The target was the bacterial addiction module toxin RelE.

Target sequence: MRIISKKILRDFWGLHSGCEQALKSWYLETSQANWKNFNELKIEYPNASILKDNRVVFNIKGNSYRLIVKINFDFQMVWVRFIGTHSEYDKIDATKI

Starting minibinder sequence: MSPEQSRRRAENARRGRSLARRLRARGNPEAAAYLGEFVTMMIAIDDDEDVEEAFEWARELLQ

The two are predicted to dock like this:
Amino acid sequence: MRIISKKILRDFWGLHSGCEQALKSWYLETSQANWKNFNELKIEYPNASILKDNRVVFNIKGNSYRLIVKINFDFQMVWVRFIGTHSEYDKIDATKI
Amino acid sequence: MSPEQSRRRAENARRGRSLARRLRARGNPEAAAYLGEFVTMMIAIDDDEDVEEAFEWARELLQ
């Protein structure tokens, strides 16, 4: 799938080096994936949270970081909406960001 | 905003409108709308790398 954008992730792990390898692994796996629906995604990421409006919350490096994406399966697109610490995630509305 | 940033934003907006028109002409109004959302947001935060990624995606659909 195409991921927009790697720059947002790269900027984040530049400030939070502890998540660099976990984010790079997520990026590579997702880039190579061809998920057709959320069920296929959940096979690879069983702890991901599916939200309304095609949003998914990934746990990065255990519970330390949250990654919110919006997925379009027809276009095979993953749009990065948010990457942050768990405490930063608690301050935002994942369904609206 | 610098004159250089203003030129890049105007050029990227023009490129995005052109690609969106071509997508609509090919019967893909959903892709044109999706491109418009990306370009508008990426221009607002001066994210030229992500704008180019969105343009590559749109060009692939036009092939």
């Amino acid at each position: 799938m195409r991921i927009i954008s790697k720059k947002i992730l790269r900027d984040f792990w530049g400030l939070h080096s502890g998540c660099e390898q976990a984010l790079k692994s997520w990026y590579l796996e997702t880039s190579q994936a061809n998920w057709k629906n959320f069920n296929e995604l959940k096979i690879e990421y069983p702890n991901a949270s599916i939200l309304k409006d095609n949003r998914v919350v990934f746990n990065i490096k255990g519970n330390s970081y949250r990654l919110i994406v919006k997925i379009n399966f027809d276009f095979q697109m993953v749009w990065v909406r948010f990457i942050g610490t768990h405490s930063e995630y608690d301050k935002i509305d994942a369904t609206k960001i | 905003m610098s004159p250089e940033q203003s030129r890049r934003r105007a050029e990227n907006a023009r490129r995005g409108r052109s690609l969106a028109r071509r997508l609509r002409a090919r019967g893909n109004p959903e892709a044109a709308a999706y491109l418009g959302e990306f370009v508008t947001m990426m221009i607002a935060i001066d994210d030229d790398e992500d704008v180019e990624e969105a343009f590559e995606w749109a060009r692939e659909l036009l092939q």

All structures and changes in binding described here were computed, and none was checked by experiment.

## Step 1: Gly16 and Asn28

The binder edits were glycine 16 to alanine in helix 1 and asparagine 28 to arginine in a loop. Gly16 had no lasting target contact, and Asn28 grazed RelE's Phe75. Predicted binding was essentially unchanged, so the starting design stayed. Both replacements remained peripheral, which probably explains the result, although binder Ile45 now met the target's Ser5.

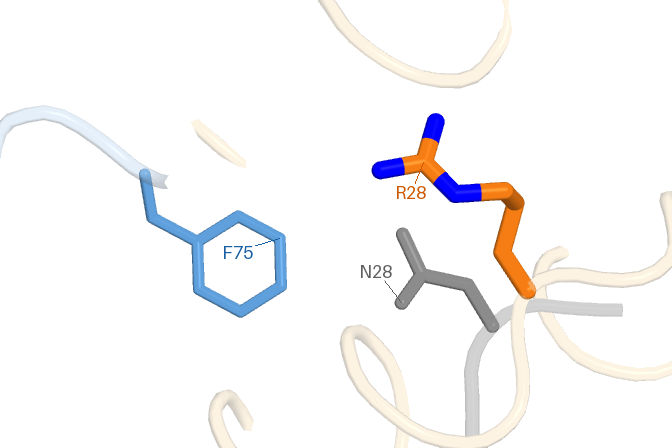
Asparagine 28 to arginine beside RelE's Phe75, with the old side chain gray, the new one orange and the target residue blue. These views use one predicted model apiece and draw its polar contacts as dashes; the discussion ignores those that don't recur across predictions.

## Step 2: Met41 and Asp50

This step paired methionine 41 to glycine in helix 2 with aspartate 50 to glycine in helix 3. Met41 had rested on the target's Trp79, while Asp50 lay against its Ser5 and hydrogen-bonded to it. The predicted gain was large, and this became the best design so far. The glycines only brushed RelE, Gly41 at Trp79 and Gly50 at Ile4 and Ser5. Removing side chains may have let the helices settle closer, but neither edit could be credited alone.

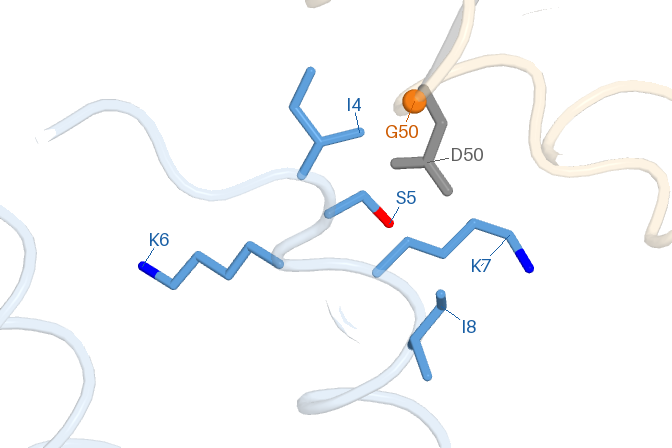
Aspartate 50 to glycine, with the target stretch from Ile4 to Ile8.

## Step 3: Glu37 and Gly41

Helix 2 received glutamate 37 to lysine and glycine 41 to alanine. Glu37 had leaned on RelE's Trp79, which Gly41 hardly reached. The predicted effect was neutral, and neither edit was kept. Both new residues lay against Trp79, suggesting that this spot tolerated a reversed charge together with an extra methyl group.

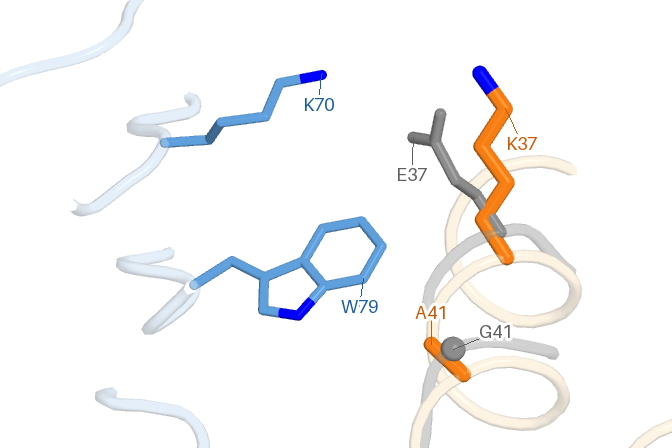
Glutamate 37 to lysine and glycine 41 to alanine, with RelE's Lys70 and Trp79.

## Step 4: Glu56

Glutamate 56 to glutamine changed a helix 3 residue that formed a salt bridge with the target's Arg2. The modelled interaction held roughly steady, and glutamate was retained. Gln56 only skimmed Arg2, so this bridge seemed dispensable, perhaps because binder Glu60 also paired with that arginine.

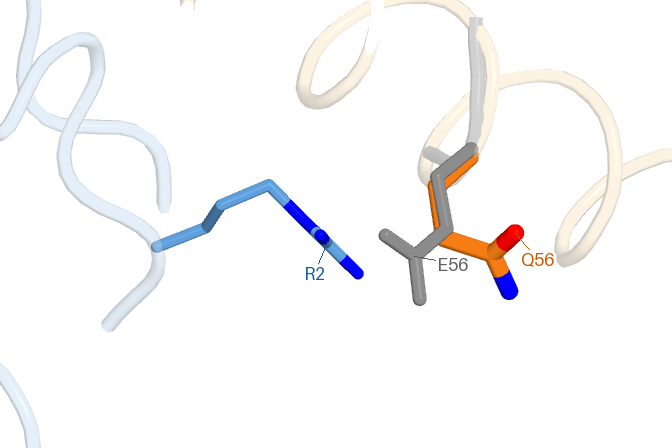
Glutamate 56 to glutamine near the target's Arg2.

## Step 5: Tyr34

Tyrosine 34 to isoleucine replaced a helix 2 ring nestled against RelE's Asn72, Phe75 and Met77. The variant was a far poorer predicted binder and was dropped. Ile34 kept only the Phe75 contact, probably because a short, branched side chain could not span the same surface.

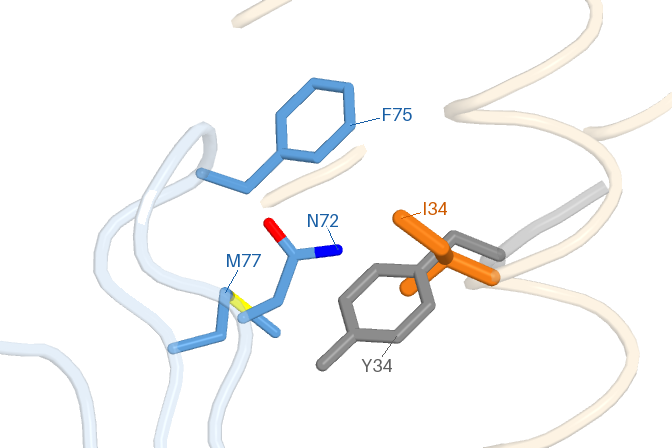
Tyrosine 34 to isoleucine among RelE's Asn72, Phe75 and Met77.

## Step 6: Glu49 and Glu53

Glutamate 49 to tyrosine accompanied glutamate 53 to tryptophan in helix 3. Glu49 had touched the target's Lys7 and formed a salt bridge with its Arg10, while Glu53 lay on its Ile4. A large predicted loss followed, and both edits were discarded. The binder could not be placed reliably. Trading two acids for bulky aromatics plausibly suited this basic surface poorly.

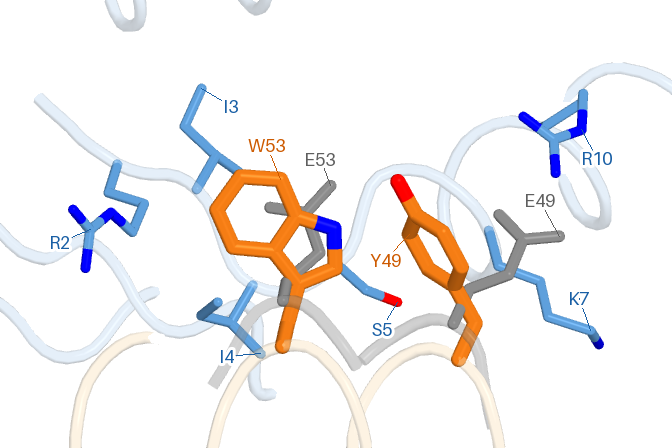
Glutamate 49 to tyrosine and glutamate 53 to tryptophan, with target residues including Arg2, Ile4, Lys7 and Arg10.

## Step 7: Glu49 and Trp57

The edits were glutamate 49 to phenylalanine and tryptophan 57 to valine, both in helix 3. Glu49 had engaged RelE's Lys7 and Arg10, and Trp57 had covered its Arg2, Phe75 and Met77. The modelled interaction became much weaker, so the pair was rejected. No dependable bound structure emerged; losing the salt bridge, the broad indole ring or both could have been responsible.

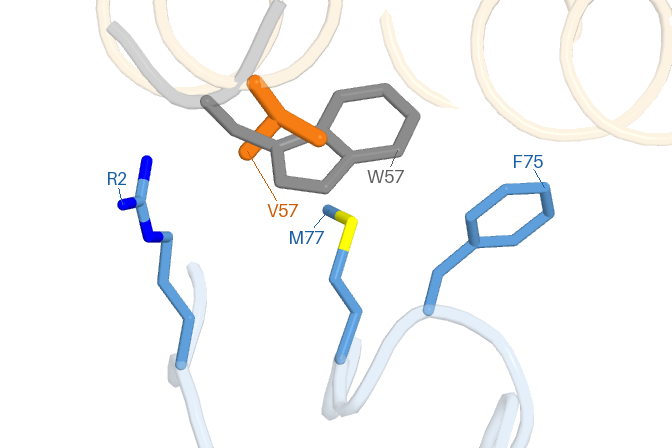
Tryptophan 57 to valine, with the target's Arg2, Phe75 and Met77.

## Step 8: Tyr34 and Trp57

Tyrosine 34 to tryptophan and tryptophan 57 to tyrosine swapped two binder rings that shared the target's Phe75 and Met77. The predicted effect was strongly negative, and the swap was not kept. The binder's position was uncertain. Aromatic character alone appeared insufficient, possibly because ring size and shape mattered at one or both sites.

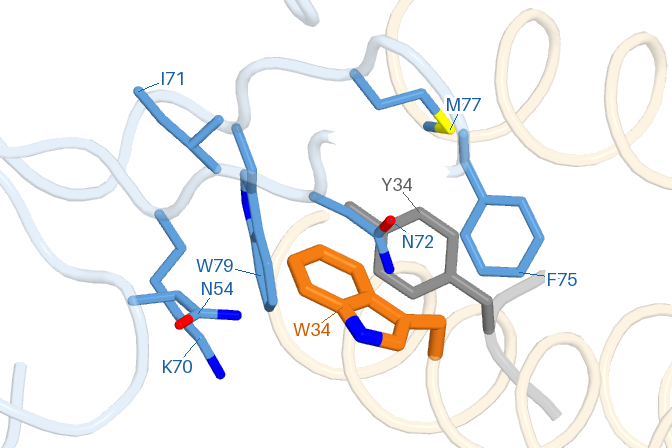
Tyrosine 34 to tryptophan amid target residues including Asn72, Phe75, Met77 and Trp79.

## Step 9: Phe38

Phenylalanine 38 to aspartate altered a helix 2 residue seated against RelE's Ile4, Met77 and Trp79. This gave a poorer predicted binder, which was set aside. Asp38 reached only Trp79. Elsewhere, binder Asp47 gained contact with target Ile8, and binder Glu56 lost its bridge to target Arg2. A carboxylate probably paid a penalty for shedding water beside this hydrophobic patch.

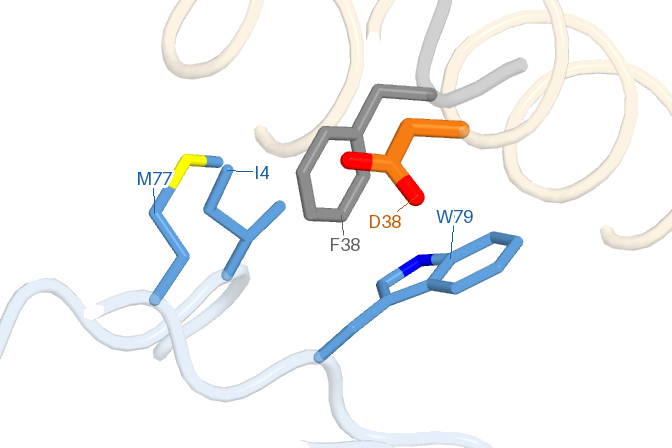
Phenylalanine 38 to aspartate, with RelE's Ile4, Met77 and Trp79.

## Step 10: Tyr34 and Glu49

Tyrosine 34 to arginine came with glutamate 49 to aspartate. Tyr34 had contacted the target's Asn72, Phe75 and Met77, and Glu49 its Lys7 and Arg10. The predicted loss was large, leaving the best design so far in place. No trustworthy contacts could be assigned. Arginine may have suited the largely nonpolar patch poorly, or the shorter acid may have fallen short of Arg10.

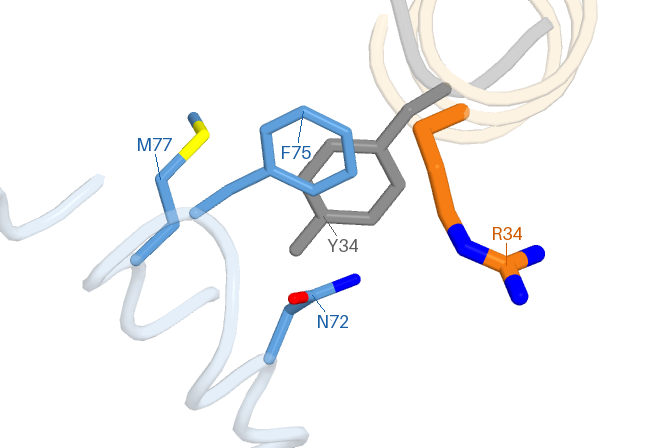
Tyrosine 34 to arginine, with the target's Asn72, Phe75 and Met77.

## Step 11: Met42 and Glu60

This step combined methionine 42 to arginine in helix 2 with glutamate 60 to proline in helix 3. Met42 had pressed against RelE's Ile4 and Trp79, and Glu60 had paired with its Arg2. The modelled interaction weakened, and both edits were dropped. Neither replacement held a target contact, and binder Ile45 and Glu56 lost their respective target partners, Ile8 and Arg2. Charge at a hydrophobic site and proline's disruption of helices were both plausible causes.

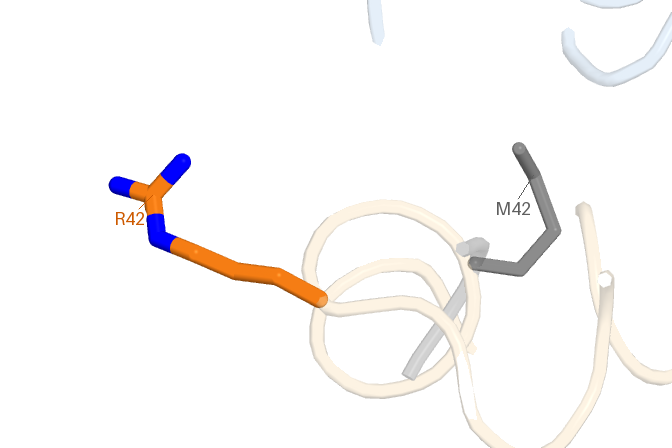
Methionine 42 to arginine, with the old binder overlaid on the new pose and no target residue near enough to draw.

## Step 12: Asp47 and Glu60

Aspartate 47 to isoleucine, in a loop, was joined by glutamate 60 to aspartate. Asp47 had hydrogen-bonded to the target's Ser5 and touched its Lys7, while Glu60 bridged to its Arg2. The result was a much poorer predicted binder, which was not retained. Asp60 preserved the bridge, but Ile47 met RelE's Ile8 instead of its former partners. Binder Phe38 also lost target Met77, and binder Ile45 lost target Ile8. This pattern suggested, without isolating it, a need for the loop's polar anchor.

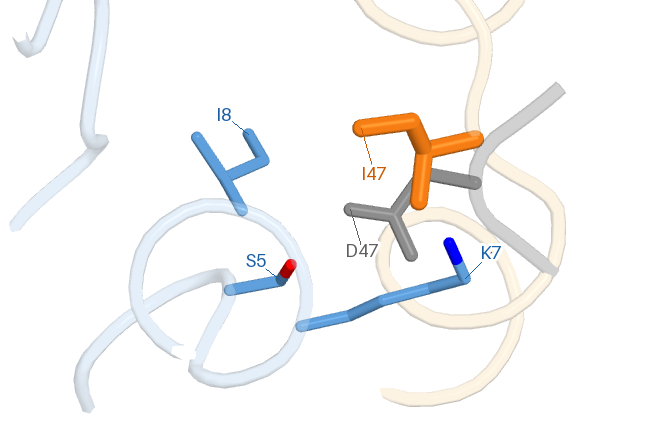
Aspartate 47 to isoleucine near RelE's Ser5, Lys7 and Ile8.

## Step 13: Asn28 and Met42

The edits were asparagine 28 to methionine and methionine 42 to leucine. Asn28 had skimmed RelE's Phe75, and Met42 had rested on its Ile4 and Trp79. The predicted effect was positive, and both edits entered the best design so far. Met28 made no persistent contact, and Leu42 kept only Ile4. The contacts did not explain the gain, though the less flexible leucine may have fitted more readily.

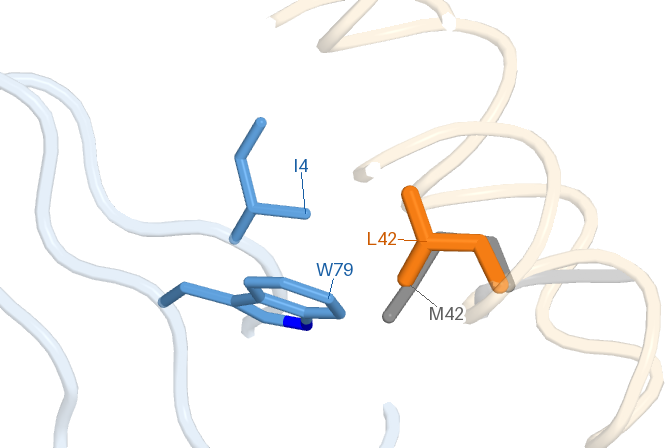
Methionine 42 to leucine beside the target's Ile4 and Trp79.

## Step 14: Gly50 and Glu53

Helix 3 received glycine 50 to phenylalanine and glutamate 53 to tyrosine. Gly50 had grazed the target's Ile4 and Ser5, and Glu53 had lain against that same Ile4. The modelled interaction grew far weaker, so neither edit survived. The complex had no reliable arrangement. Two added rings may have crowded a place where the helix passed close to RelE.

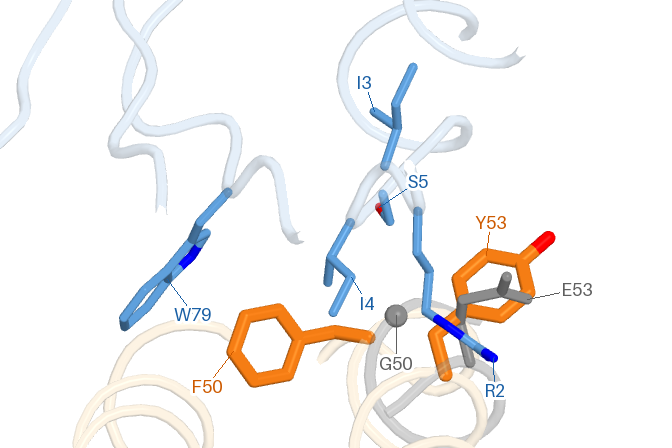
Glycine 50 to phenylalanine and glutamate 53 to tyrosine, with RelE's Arg2 through Ser5 and Trp79.

## Step 15: Ala31 and Glu53

Alanine 31 to isoleucine in helix 2 was paired with glutamate 53 to aspartate. The old residues had contacted RelE's Phe75 and Ile4, respectively. There was a predicted loss, and the pair was discarded. Both contacts persisted, and Asp53 even added a salt bridge to target Arg2, so the contacts offered no clear explanation.

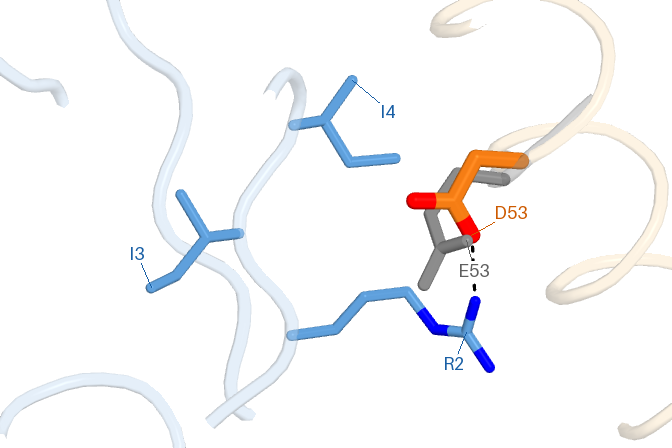
Glutamate 53 to aspartate near the target's Arg2, Ile3 and Ile4.

## Step 16: Asp46 and Ala54

Aspartate 46 to glutamate changed a loop residue that brushed RelE's Lys7, and alanine 54 to serine changed a helix 3 residue that brushed its Ile4. Predicted binding scarcely moved, and the edits were not kept. Both contacts remained marginal, probably too light for such modest substitutions to matter.

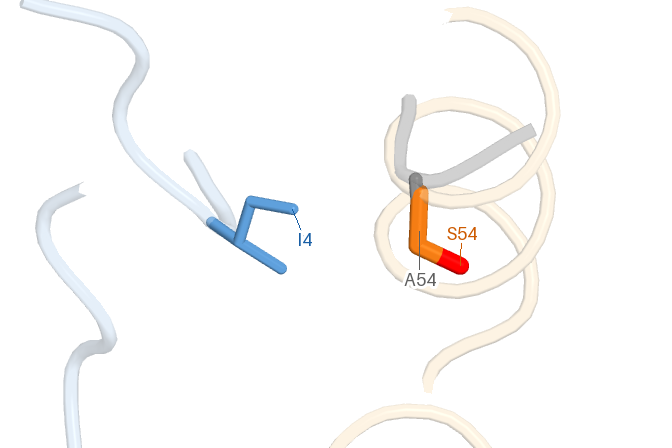
Alanine 54 to serine beside RelE's Ile4.

## Step 17: Phe38

Phenylalanine 38 to leucine replaced the ring lying against the target's Ile4, Met77 and Trp79. The variant was a far better predicted binder and became the best design so far. Leu38 contacted only Trp79, as Asp38 had, so contacts alone did not account for the gain. Leucine may have eased crowding while preserving the nonpolar character that aspartate lacked.

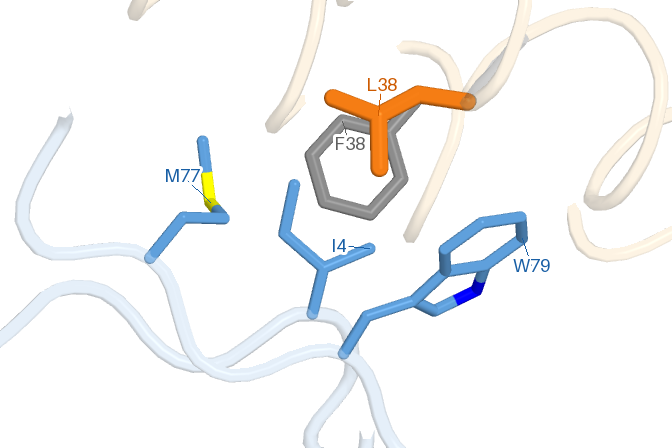
Phenylalanine 38 to leucine, with the target's Ile4, Met77 and Trp79.

## Step 18: Trp57

Tryptophan 57 to valine was now made alone, where the indole spanned RelE's Arg2, Phe75 and Met77. The predicted effect was negative, and tryptophan stayed. Val57 retained Arg2 and Met77 but missed Phe75, probably for lack of reach. The larger loss in step 7 hinted that the Glu49 edit had also contributed there, although the surrounding design differed.

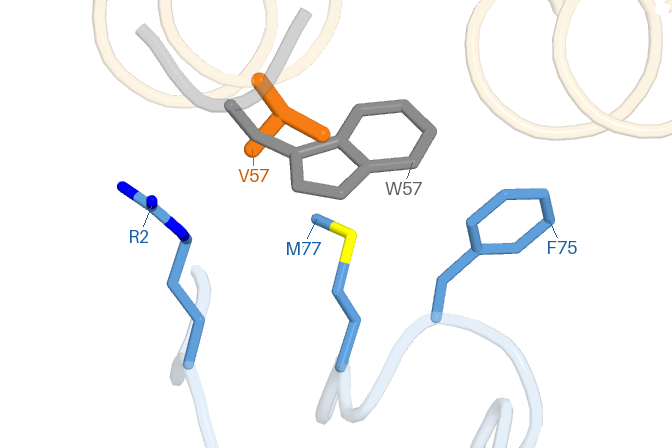
Tryptophan 57 to valine beside RelE's Arg2, Phe75 and Met77.

## Step 19: Asn12 and Ala33

Asparagine 12 to histidine in helix 1 and alanine 33 to arginine in helix 2 changed residues with no sustained target contact. The modelled interaction was about as strong as before, and neither edit was adopted. Both new residues stayed off the interface. Binder Glu37 lost its salt bridge to RelE's Lys70 and its contact with Trp79, suggesting that these were not essential.

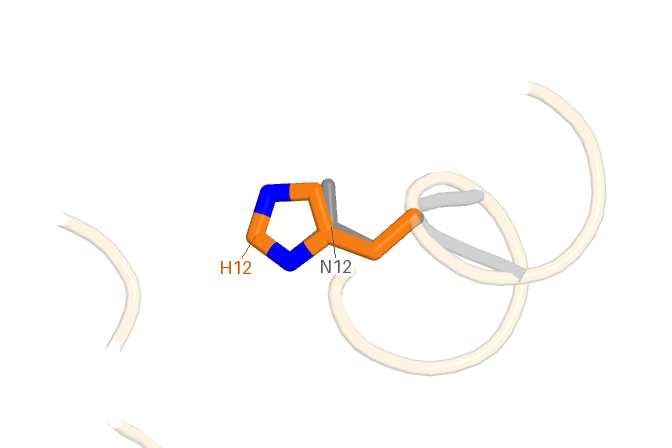
Asparagine 12 to histidine, with no target residue close enough to show.

## The best design and what RelE favored

The best design overall came from step 17: MSPEQSRRRAENARRGRSLARRLRARGMPEAAAYLGELVTGLIAIDDDEGVEEAFEWARELLQ

It carried asparagine 28 to methionine, phenylalanine 38 to leucine, methionine 41 to glycine, methionine 42 to leucine and aspartate 50 to glycine. It was a far better predicted binder than the start, with a confidently modelled interface.

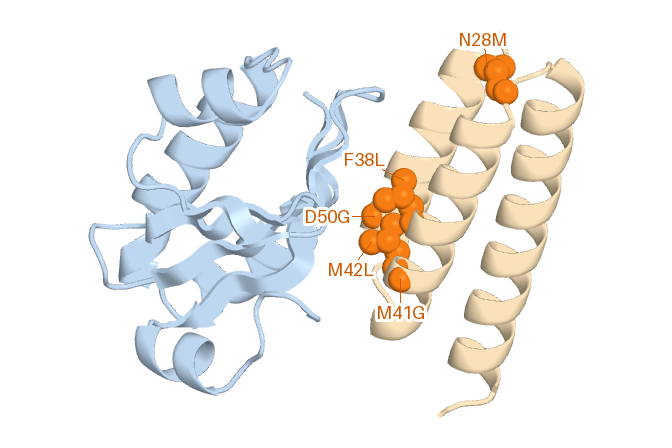
The whole final complex, with RelE pale blue, the binder pale orange and side chains that differ from the start as orange spheres.

The predictions favored a hydrophobic center. Binder Tyr34 and Trp57 shared RelE's Phe75 and Met77, with binder Ala31 also against Phe75. Position 38 did best with leucine, facing target Trp79, while binder Leu42 met target Ile4. Small residues suited positions 41 and 50, although the evidence for these and for Leu42 came from paired edits.

Around that center, the predictions favored acidic binder residues facing RelE's basic ones. Asp47 engaged the target's Ser5 and Lys7, Glu49 its Lys7 and Arg10, and Glu53, Glu56 and Glu60 its Arg2. The bridges made by Glu56 and Glu37 appeared expendable.

The predictions disfavored short, branched replacements for Tyr34 or Trp57 and an acid at position 38. Paired edits also argued against swapping those two rings, placing aromatics at 49, 50 or 53, making position 47 hydrophobic, or combining arginine at 42 with proline at 60. Extra contacts were no guarantee of stronger predicted binding, and side-chain size and chemistry appeared to matter more.